Design review of a minibinder against a dipteran CYTH domain-containing protein

The target was a CYTH domain-containing protein from Diptera, possibly a single domain of it: MSDPESSRNVEIKARLGSDENYKAAVEIARNLTSTDGEVIKQRDVFFNSREGRLKLRYMSDCNMLIYYARDDEAGPKLSNYYTVKVEDASTLEHVLTTSNGTRGIVQKERLLFIHENTRIHLDKVENLGNFLEFEVVLKPGEKVEQGQEFAEKMMKIFKIREEDLLTGAYLDLLVGKQ

The starting design was a 74-residue minibinder: DLRPLTVSEFRREIGRQFRERTGKNPRSMSEREYAEHAAAILREAENDPELERRYGPAARLLIELRLRAHLSPD

Predicted complex (target, then binder):
């Protein structure tokens, strides 16, 4: 049974651009964390829905139907998910494409590093390019400002310029292109 | 010293144990391997209150952080 879970994050997304910039960011992450990270391949097919967001996620060893309601207001966001393991994902995709229609597809190869309370994502996103994301997870009782300070420290370590920052999710960027 | 380790201190200790056991550079460890070691420590801590106090919070946080990267919406 998949119960809703919540967390509060301060998130930063930045465009890396070239593969050279991506490789440089990977080396910074490797040095920062003293690990080789972890490769995660994900294909998310988003469907139209009357409320919330509905997607089918293909992963290497299982596939999941994921539903969540999202409040996209300023500040840390709460993420409540319902997940269902899917045995026949291709048939389910056909069913939902036919019944609901497809909103878009996000295909990415994510290289994950963990530093302190922070997930570092180095993403190669199909049809969009190379990106860096920090997700600073706030501790219970921790103020947003503390997370923002840590995120700014991470930006300096990774040499992220303010002009490289992004405010949208990958799906929004893909849909906005066409 | 009985305070809980930070995630960074926990990772350094796991790295030290890895080098001691295998002779290999801990830099070769993946996030998955760190999480597997964290889970093993949590199992050991079930019957060791001092281990639980010292390592438990960091081990759980590292496992949760990794899990969320696989399952979260973005």
């Amino acid at each position: 049974m998949s119960d809703p879970e919540s967390s509060r994050n301060v998130e930063i997304k930045a465009r890396l651009g070239s593969d050279e910039n991506y490789k440089a960011a990977v080396e910074i992450a490797r040095n920062l964390t003293s690990t080789d990270g972890e490769v995660i391949k994900q294909r998310d097919v988003f469907f139209n829905s009357r409320e919330g967001r509905l997607k089918l996620r293909y992963m290497s060893d299982c596939n999941m139907l994921i539903y969540y309601a999202r409040d996209d207001e300023a500040g840390p966001k709460l993420s409540n998910y319902y997940t269902v393991k899917v045995e026949d994902a291709s048939t389910l995709e056909h069913v939902l494409t036919t019944s609901n229609g497809t909103r878009g597809i996000v295909q990415k190869e994510r290289l994950l590093f963990i530093h302190e309370n922070t997930r570092i994502h180095l993403d190669k996103v199909e049809n969009l390019g190379n990106f860096l994301e920090f997700e600073v997870v706030l501790k219970p009782g921790e103020k947003v400002e503390q997370g923002q300070e840590f995120a700014e420290k991470m930006m300096k370590i990774f040499k992220i310029r303010e002009e490289d920052l992004l405010t949208g999710a990958y799906l929004d960027l893909l849909v906005g292109k066409q | 010293d009985l305070r809980p380790l930070t995630v960074s201190e926990f990772r350094r200790e796991i790295g030290r144990q890895f080098r001691e056991r295998t002779g290999k550079n801990p830099r070769s460890m993946s996030e998955r391997e760190y999480a597997e070691h964290a889970a093993a420590i949590l199992r050991e801590a079930e019957n060791d209150p001092e281990l639980e106090r010292r390592y438990g919070p960091a081990a759980r946080l590292l496992i949760e952080l990794r899990l969320r990267a696989h399952l979260s919406p973005d």

All structures were computed, and every outcome came from comparing the scores of predicted interfaces, with nothing measured.

1. Glu31Gln, in the binder's second helix, was predicted to bind worse than the starting design, which remained the reference. Glu31 had hydrogen-bonded to target Thr35 and to the backbones of Gly37 and Ile114. Glutamine lay against target Glu38, Leu112 and Ile114 without those bonds, and the backbone link between binder Met29 and target Asp36 also disappeared. New contacts from binder Arg11 apparently did not compensate, perhaps because a polar amide now sat at the interface with no bonding partner on the target.

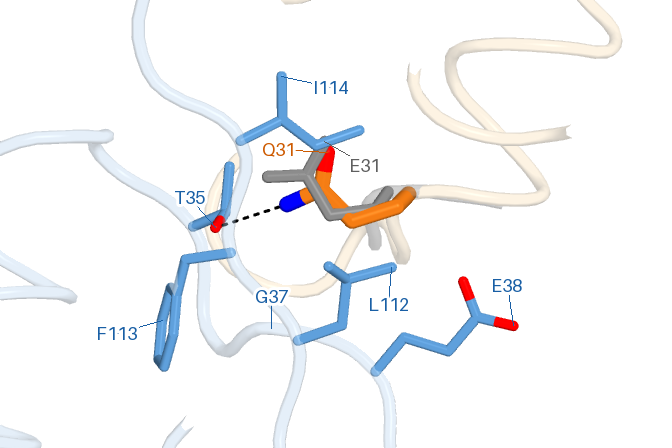
Glu31Gln is shown with the old side chain in gray, the new one in orange, and target residues including Thr35, Glu38 and Ile114 in blue. Each close-up shows one of several predicted models, with close polar atoms joined by dashes; some don't hold up in repeat predictions, and the text doesn't count them.

2. Arg66Ser, in the third helix, was inferior by the score and was dropped. Arginine had formed a salt bridge with target Glu38, whereas the short, neutral serine only grazed Leu112 and Ile114. The binder shifted, gaining a salt bridge from its Arg27 to target Asp36 but losing hydrogen bonds to Asn31, Thr35 and Asp36. The original charge pair probably helped hold the helix in place.

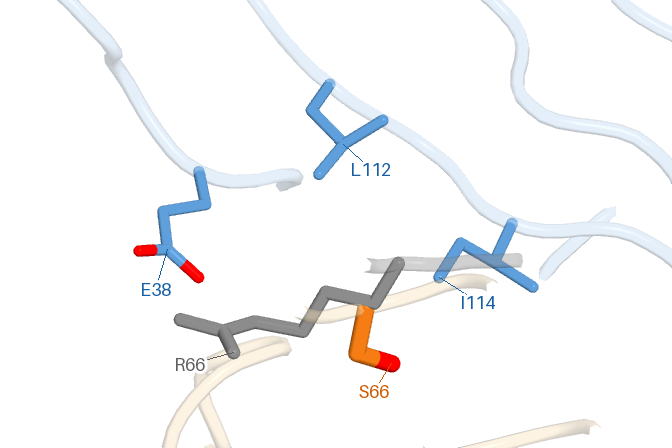
Arg66Ser is shown beside target Glu38, Leu112 and Ile114.

3. Pro73Arg, in the binder's C-terminal tail, left predicted binding about the same, and the reference stood. Both residues rested on target Tyr68 and Tyr81 and bonded to Lys55 through the backbone. Arginine added backbone bonds to the tyrosines and reached target Lys77, but gave up the bond to Arg57, so gains and losses may have cancelled.

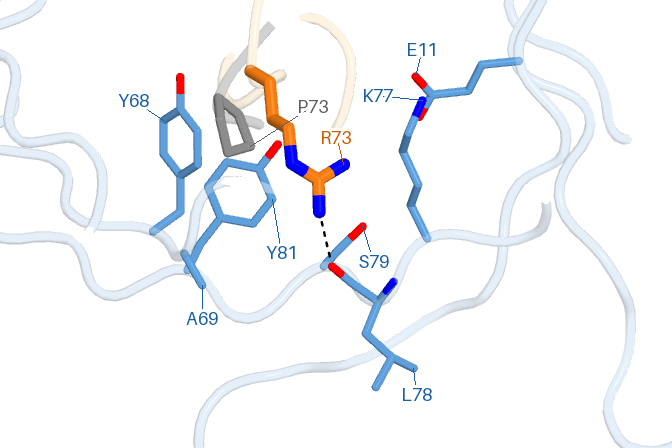
Pro73Arg is shown with target Tyr68, Lys77 and Tyr81 among its neighbours.

4. Arg11Leu, in the first helix, was predicted to bind far worse and was discarded. Arginine had made only glancing contact with target Thr33, Thr35 and Ile114, yet the leucine variant could not be placed reliably on the target. Such faint contacts did not explain so large a loss.

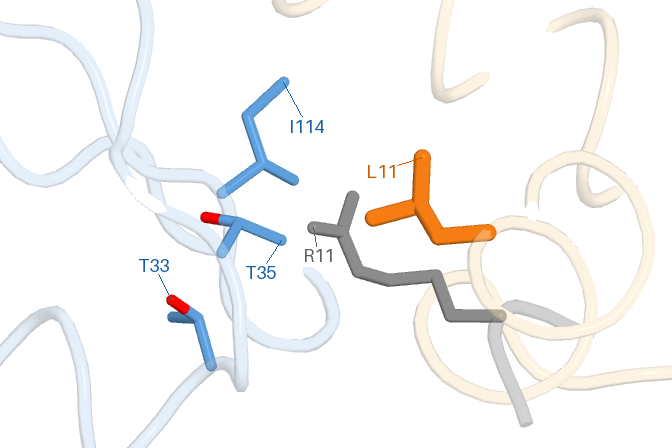
Arg11Leu is shown near target Thr33, Thr35 and Ile114.

5. Arg11Met was superior by the score and became the reference. Methionine itself only brushed target Thr35 and Ile114. Binder Ser30 and Glu31 gained packing against target Glu38 and Thr35, respectively, while backbone bonds to target Asp36 and Gly37 were lost. The contacts gave no clear cause. A neutral, flexible, unbranched chain may have fitted this edge of the site better than charged arginine or branched leucine.

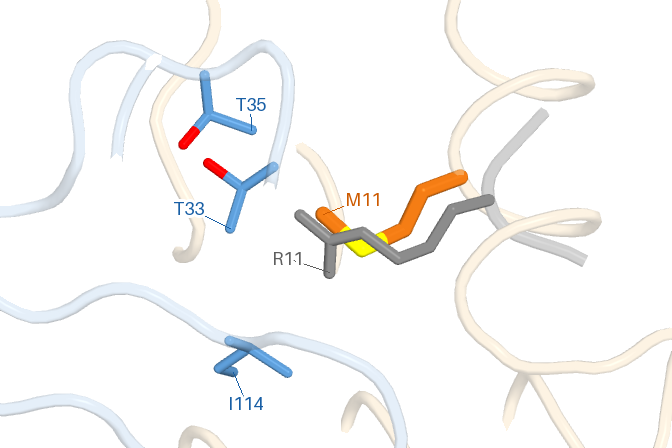
Arg11Met is shown near target Thr33, Thr35 and Ile114.

6. With Leu61Phe, in the third helix, predicted binding was worse, so leucine stayed. Leucine had scarcely reached target Asn117, while phenylalanine pressed against both Asn117 and Val137. The added contact did not account for the decline, although a rigid ring may have been too bulky for this partly polar spot.

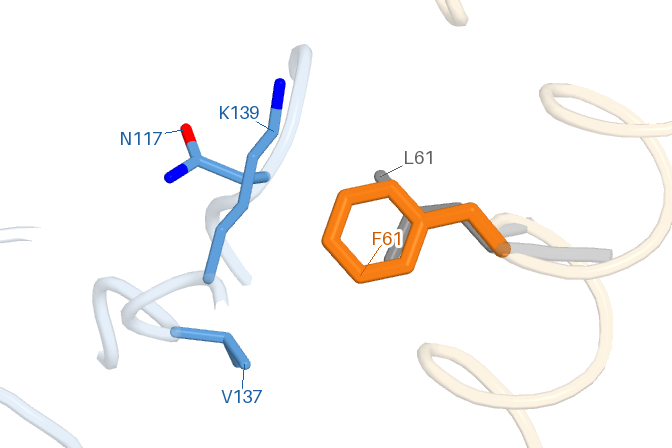
Leu61Phe is shown with target Asn117, Val137 and Lys139.

7. The variant combining Glu31Gln, Leu65Ile and His70Phe was far inferior by the score, and none of its substitutions was kept. Gln31 retained a hydrogen bond to target Thr35 but lost the one to the Ile114 backbone. In the third helix, Ile65 stayed against target Ile114 and Asn117 but lacked leucine's contact with Val137 and its backbone bond to Arg119. Phe70 kept the backbone bond to target Arg57 and added packing on Ile40 and Met59. Glu31Gln had been unfavourable alone and plausibly contributed, but the loss could not be apportioned.

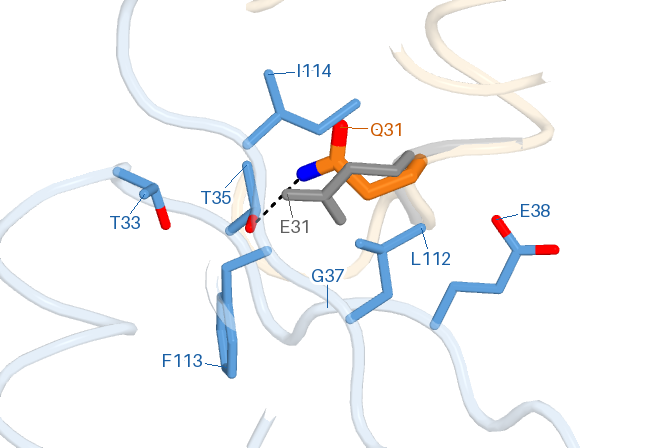
The Glu31Gln substitution of this variant is shown with target residues including Thr35, Gly37, Glu38 and Ile114.

8. Glu64Gln, in the third helix, made no appreciable difference to the score and was not adopted. Neither residue held a lasting contact with the target, which probably explained why removing the charge mattered so little.

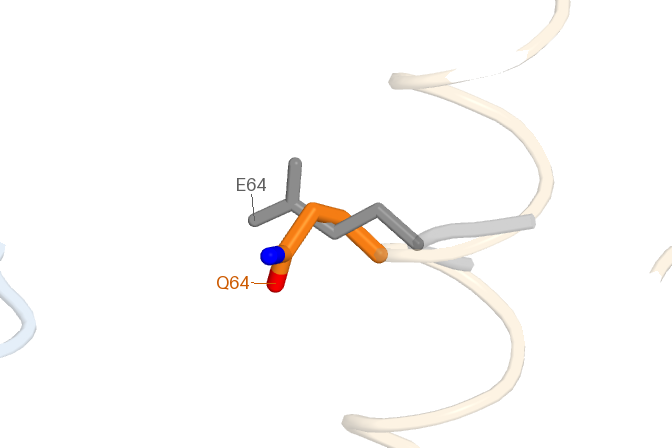
Glu64Gln is shown with no target residue near enough to be drawn.

9. Pro73His was predicted to bind about as well as the reference, which was retained. Histidine preserved the packing on target Tyr68 and Tyr81 and the backbone bond to Lys55, and added hydrogen bonds to Glu11 and Ser79. Such bonds replace bonds to water, which may be why they brought no net benefit.

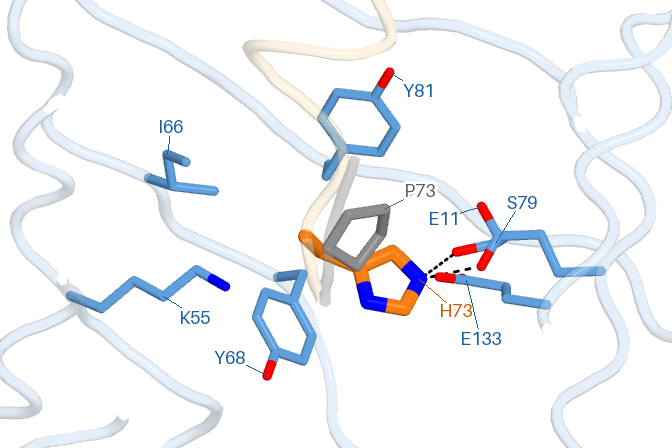
Pro73His is shown with target residues including Glu11, Tyr68, Ser79 and Tyr81.

10. Pro73Ala also scored level with the reference, and proline remained. Alanine still met target Tyr68 and bonded to Lys55, losing Tyr81 but gaining a backbone bond to Glu135. Together with the arginine and histidine variants, this suggested that the side chain here counted for little.

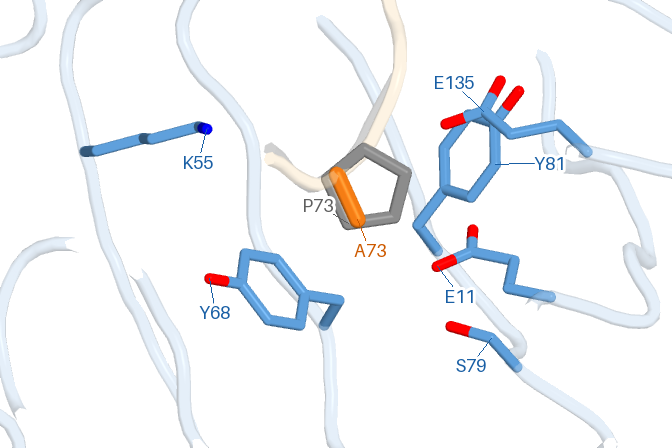
Pro73Ala is shown with target residues including Lys55, Tyr68, Tyr81 and Glu135.

11. Glu31Pro, Arg68Gly and Leu71Ile together were predicted to bind better, and all three entered the reference. Pro31 gave up glutamate's hydrogen bonds and sat against target Gly37, Glu38, Leu112 and Ile114, a partly nonpolar patch that could suit its ring. In the third helix, position 68 touched the target only lightly before and after, and Ile71 kept leucine's contacts with target Met64 and Tyr81. Binder Ala69 gained backbone bonds to target Gln42 and Arg110 and packing on His121, possibly because removing the adjacent arginine let it settle closer. No substitution was tested alone, so the gain belonged to the set.

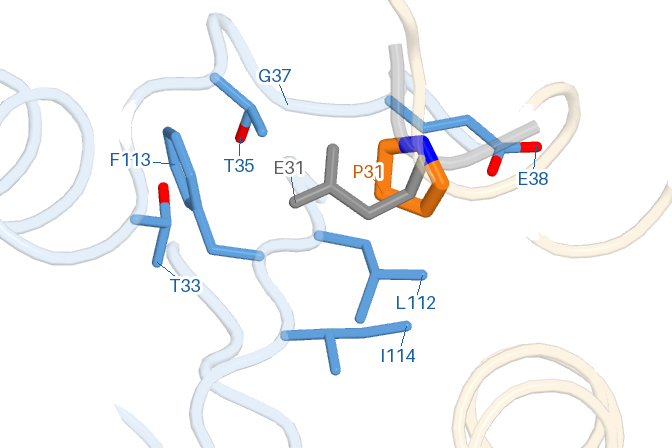
The Glu31Pro substitution of this variant is shown with target residues including Gly37, Glu38, Leu112 and Ile114.

12. Ser30Thr, in the loop before the second helix, left the score essentially unchanged and was not carried forward. Serine had skimmed target Gly37 and Glu38, and threonine, with its extra methyl group, made fuller contact with Glu38. Neither this nor a new hydrogen bond from binder Glu64 to target Ser7 yielded a net advantage.

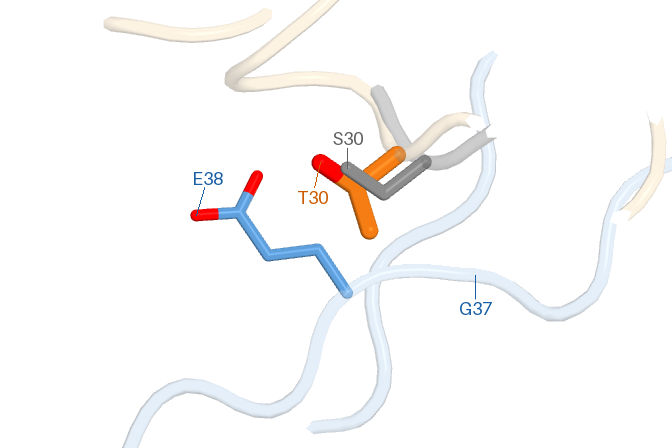
Ser30Thr is shown beside target Gly37 and Glu38.

13. Pro73His, now made on the updated reference, was again neutral for predicted binding and was left out. Histidine lay on target Tyr68 and Tyr81 as proline had, and also hydrogen-bonded to them. Binder Ser72 and Asp74 gained hydrogen bonds, while binder Ile71 lost its contact with target Tyr81. The tail seemed able to adopt several arrangements of similar merit.

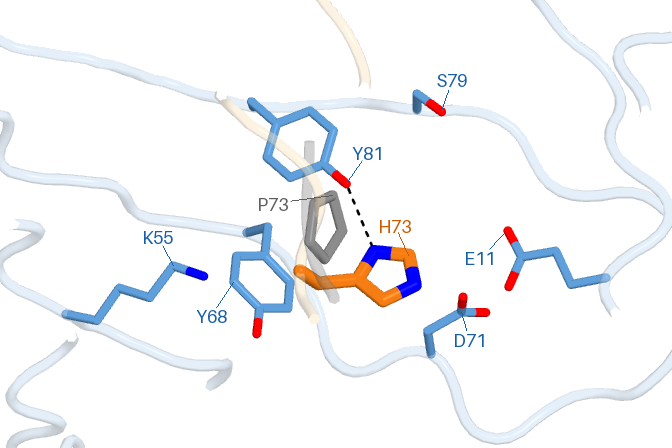
Pro73His is shown with target residues including Lys55, Tyr68 and Tyr81.

14. Arg32Phe, Leu65Arg and Arg66Lys gave a variant predicted to bind far worse, and the reference was unchanged. No dependable binding arrangement emerged, so only the old contacts offered clues. Binder Arg32 had bonded to target Glu38 through its backbone, and binder Arg66 had formed a salt bridge with the same residue. Binder Leu65 had nestled among target Ile114, Asn117, Thr118, Arg119 and Val137. Placing a positive charge in that partly hydrophobic site, beside Arg119, was a likely cause, though the other substitutions may have shared in it.

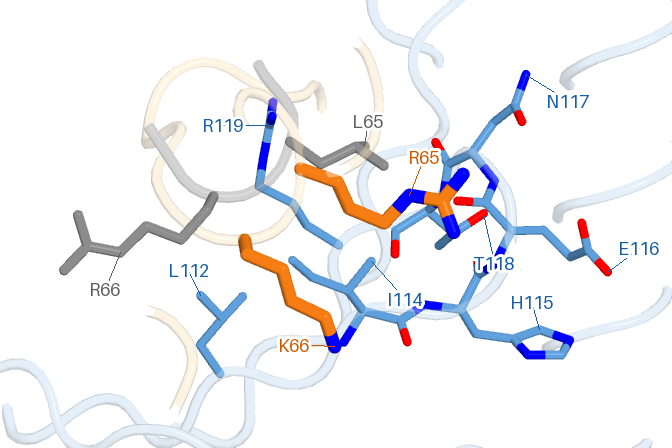
Leu65Arg and Arg66Lys are shown overlaid on the earlier design's pose, with target residues including Ile114, Asn117 and Arg119.

15. His70Leu, near the end of the third helix, was superior by the score and became the reference. Like histidine, leucine lay against target Ile40 and Met59 and bonded to Arg57 through its backbone. A nonpolar side chain probably matched the two hydrophobic residues better than the polar imidazole. Binder Pro73 and Asp74 also gained backbone bonds to target Lys55 and Arg57, respectively, and binder Ser30 regained its packing on target Glu38.

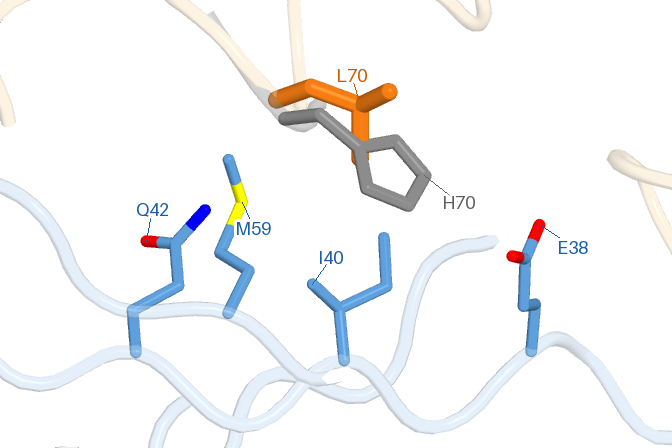
His70Leu is shown with target Glu38, Ile40, Gln42 and Met59.

The best design carried Arg11Met, Glu31Pro, Arg68Gly, His70Leu and Leu71Ile. It was predicted to bind far better than the start, and its interface was modelled with confidence.

Its sequence was: DLRPLTVSEFMREIGRQFRERTGKNPRSMSPREYAEHAAAILREAENDPELERRYGPAARLLIELRLGALISPD

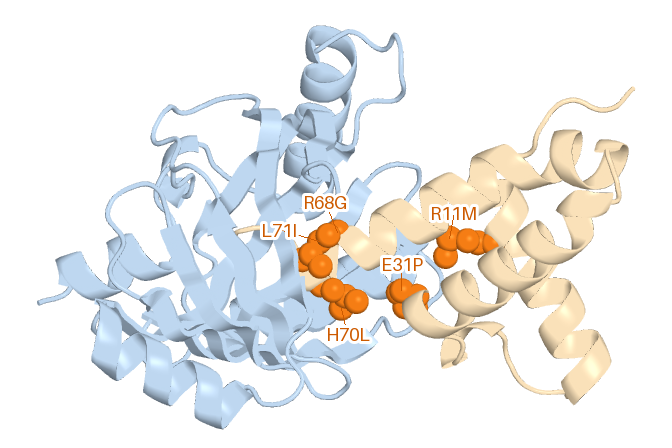
The final complex is shown with the target in pale blue, the binder in pale orange, and the side chains that differ from the start as orange spheres.

Overall, the predictions favoured aliphatic side chains on this target's hydrophobic patches, with polar contacts around them. The binder's third helix carried much of the interface: Leu65 against target Ile114 and Val137, a small Ala69 against Leu112 and His121, Leu70 against Ile40 and Met59, and Ile71 against Met64 and Tyr81. Arginine was preferred to serine at binder position 66, opposite target Glu38, and methionine was the best residue tried at position 11. Binder Pro31, Gly68 and Ile71 were favoured as a group. The tail offered backbone bonds to target Lys55, Arg57, Lys108 and Arg110, and its acidic Asp74 paired with target Lys13, although that charge was never varied.

The predictions argued against leucine at binder position 11, glutamine at 31, phenylalanine at 61 and serine at 66, and against both combinations that replaced Leu65. They were indifferent to the substitutions tried at positions 30, 64 and 73, even where these added contacts.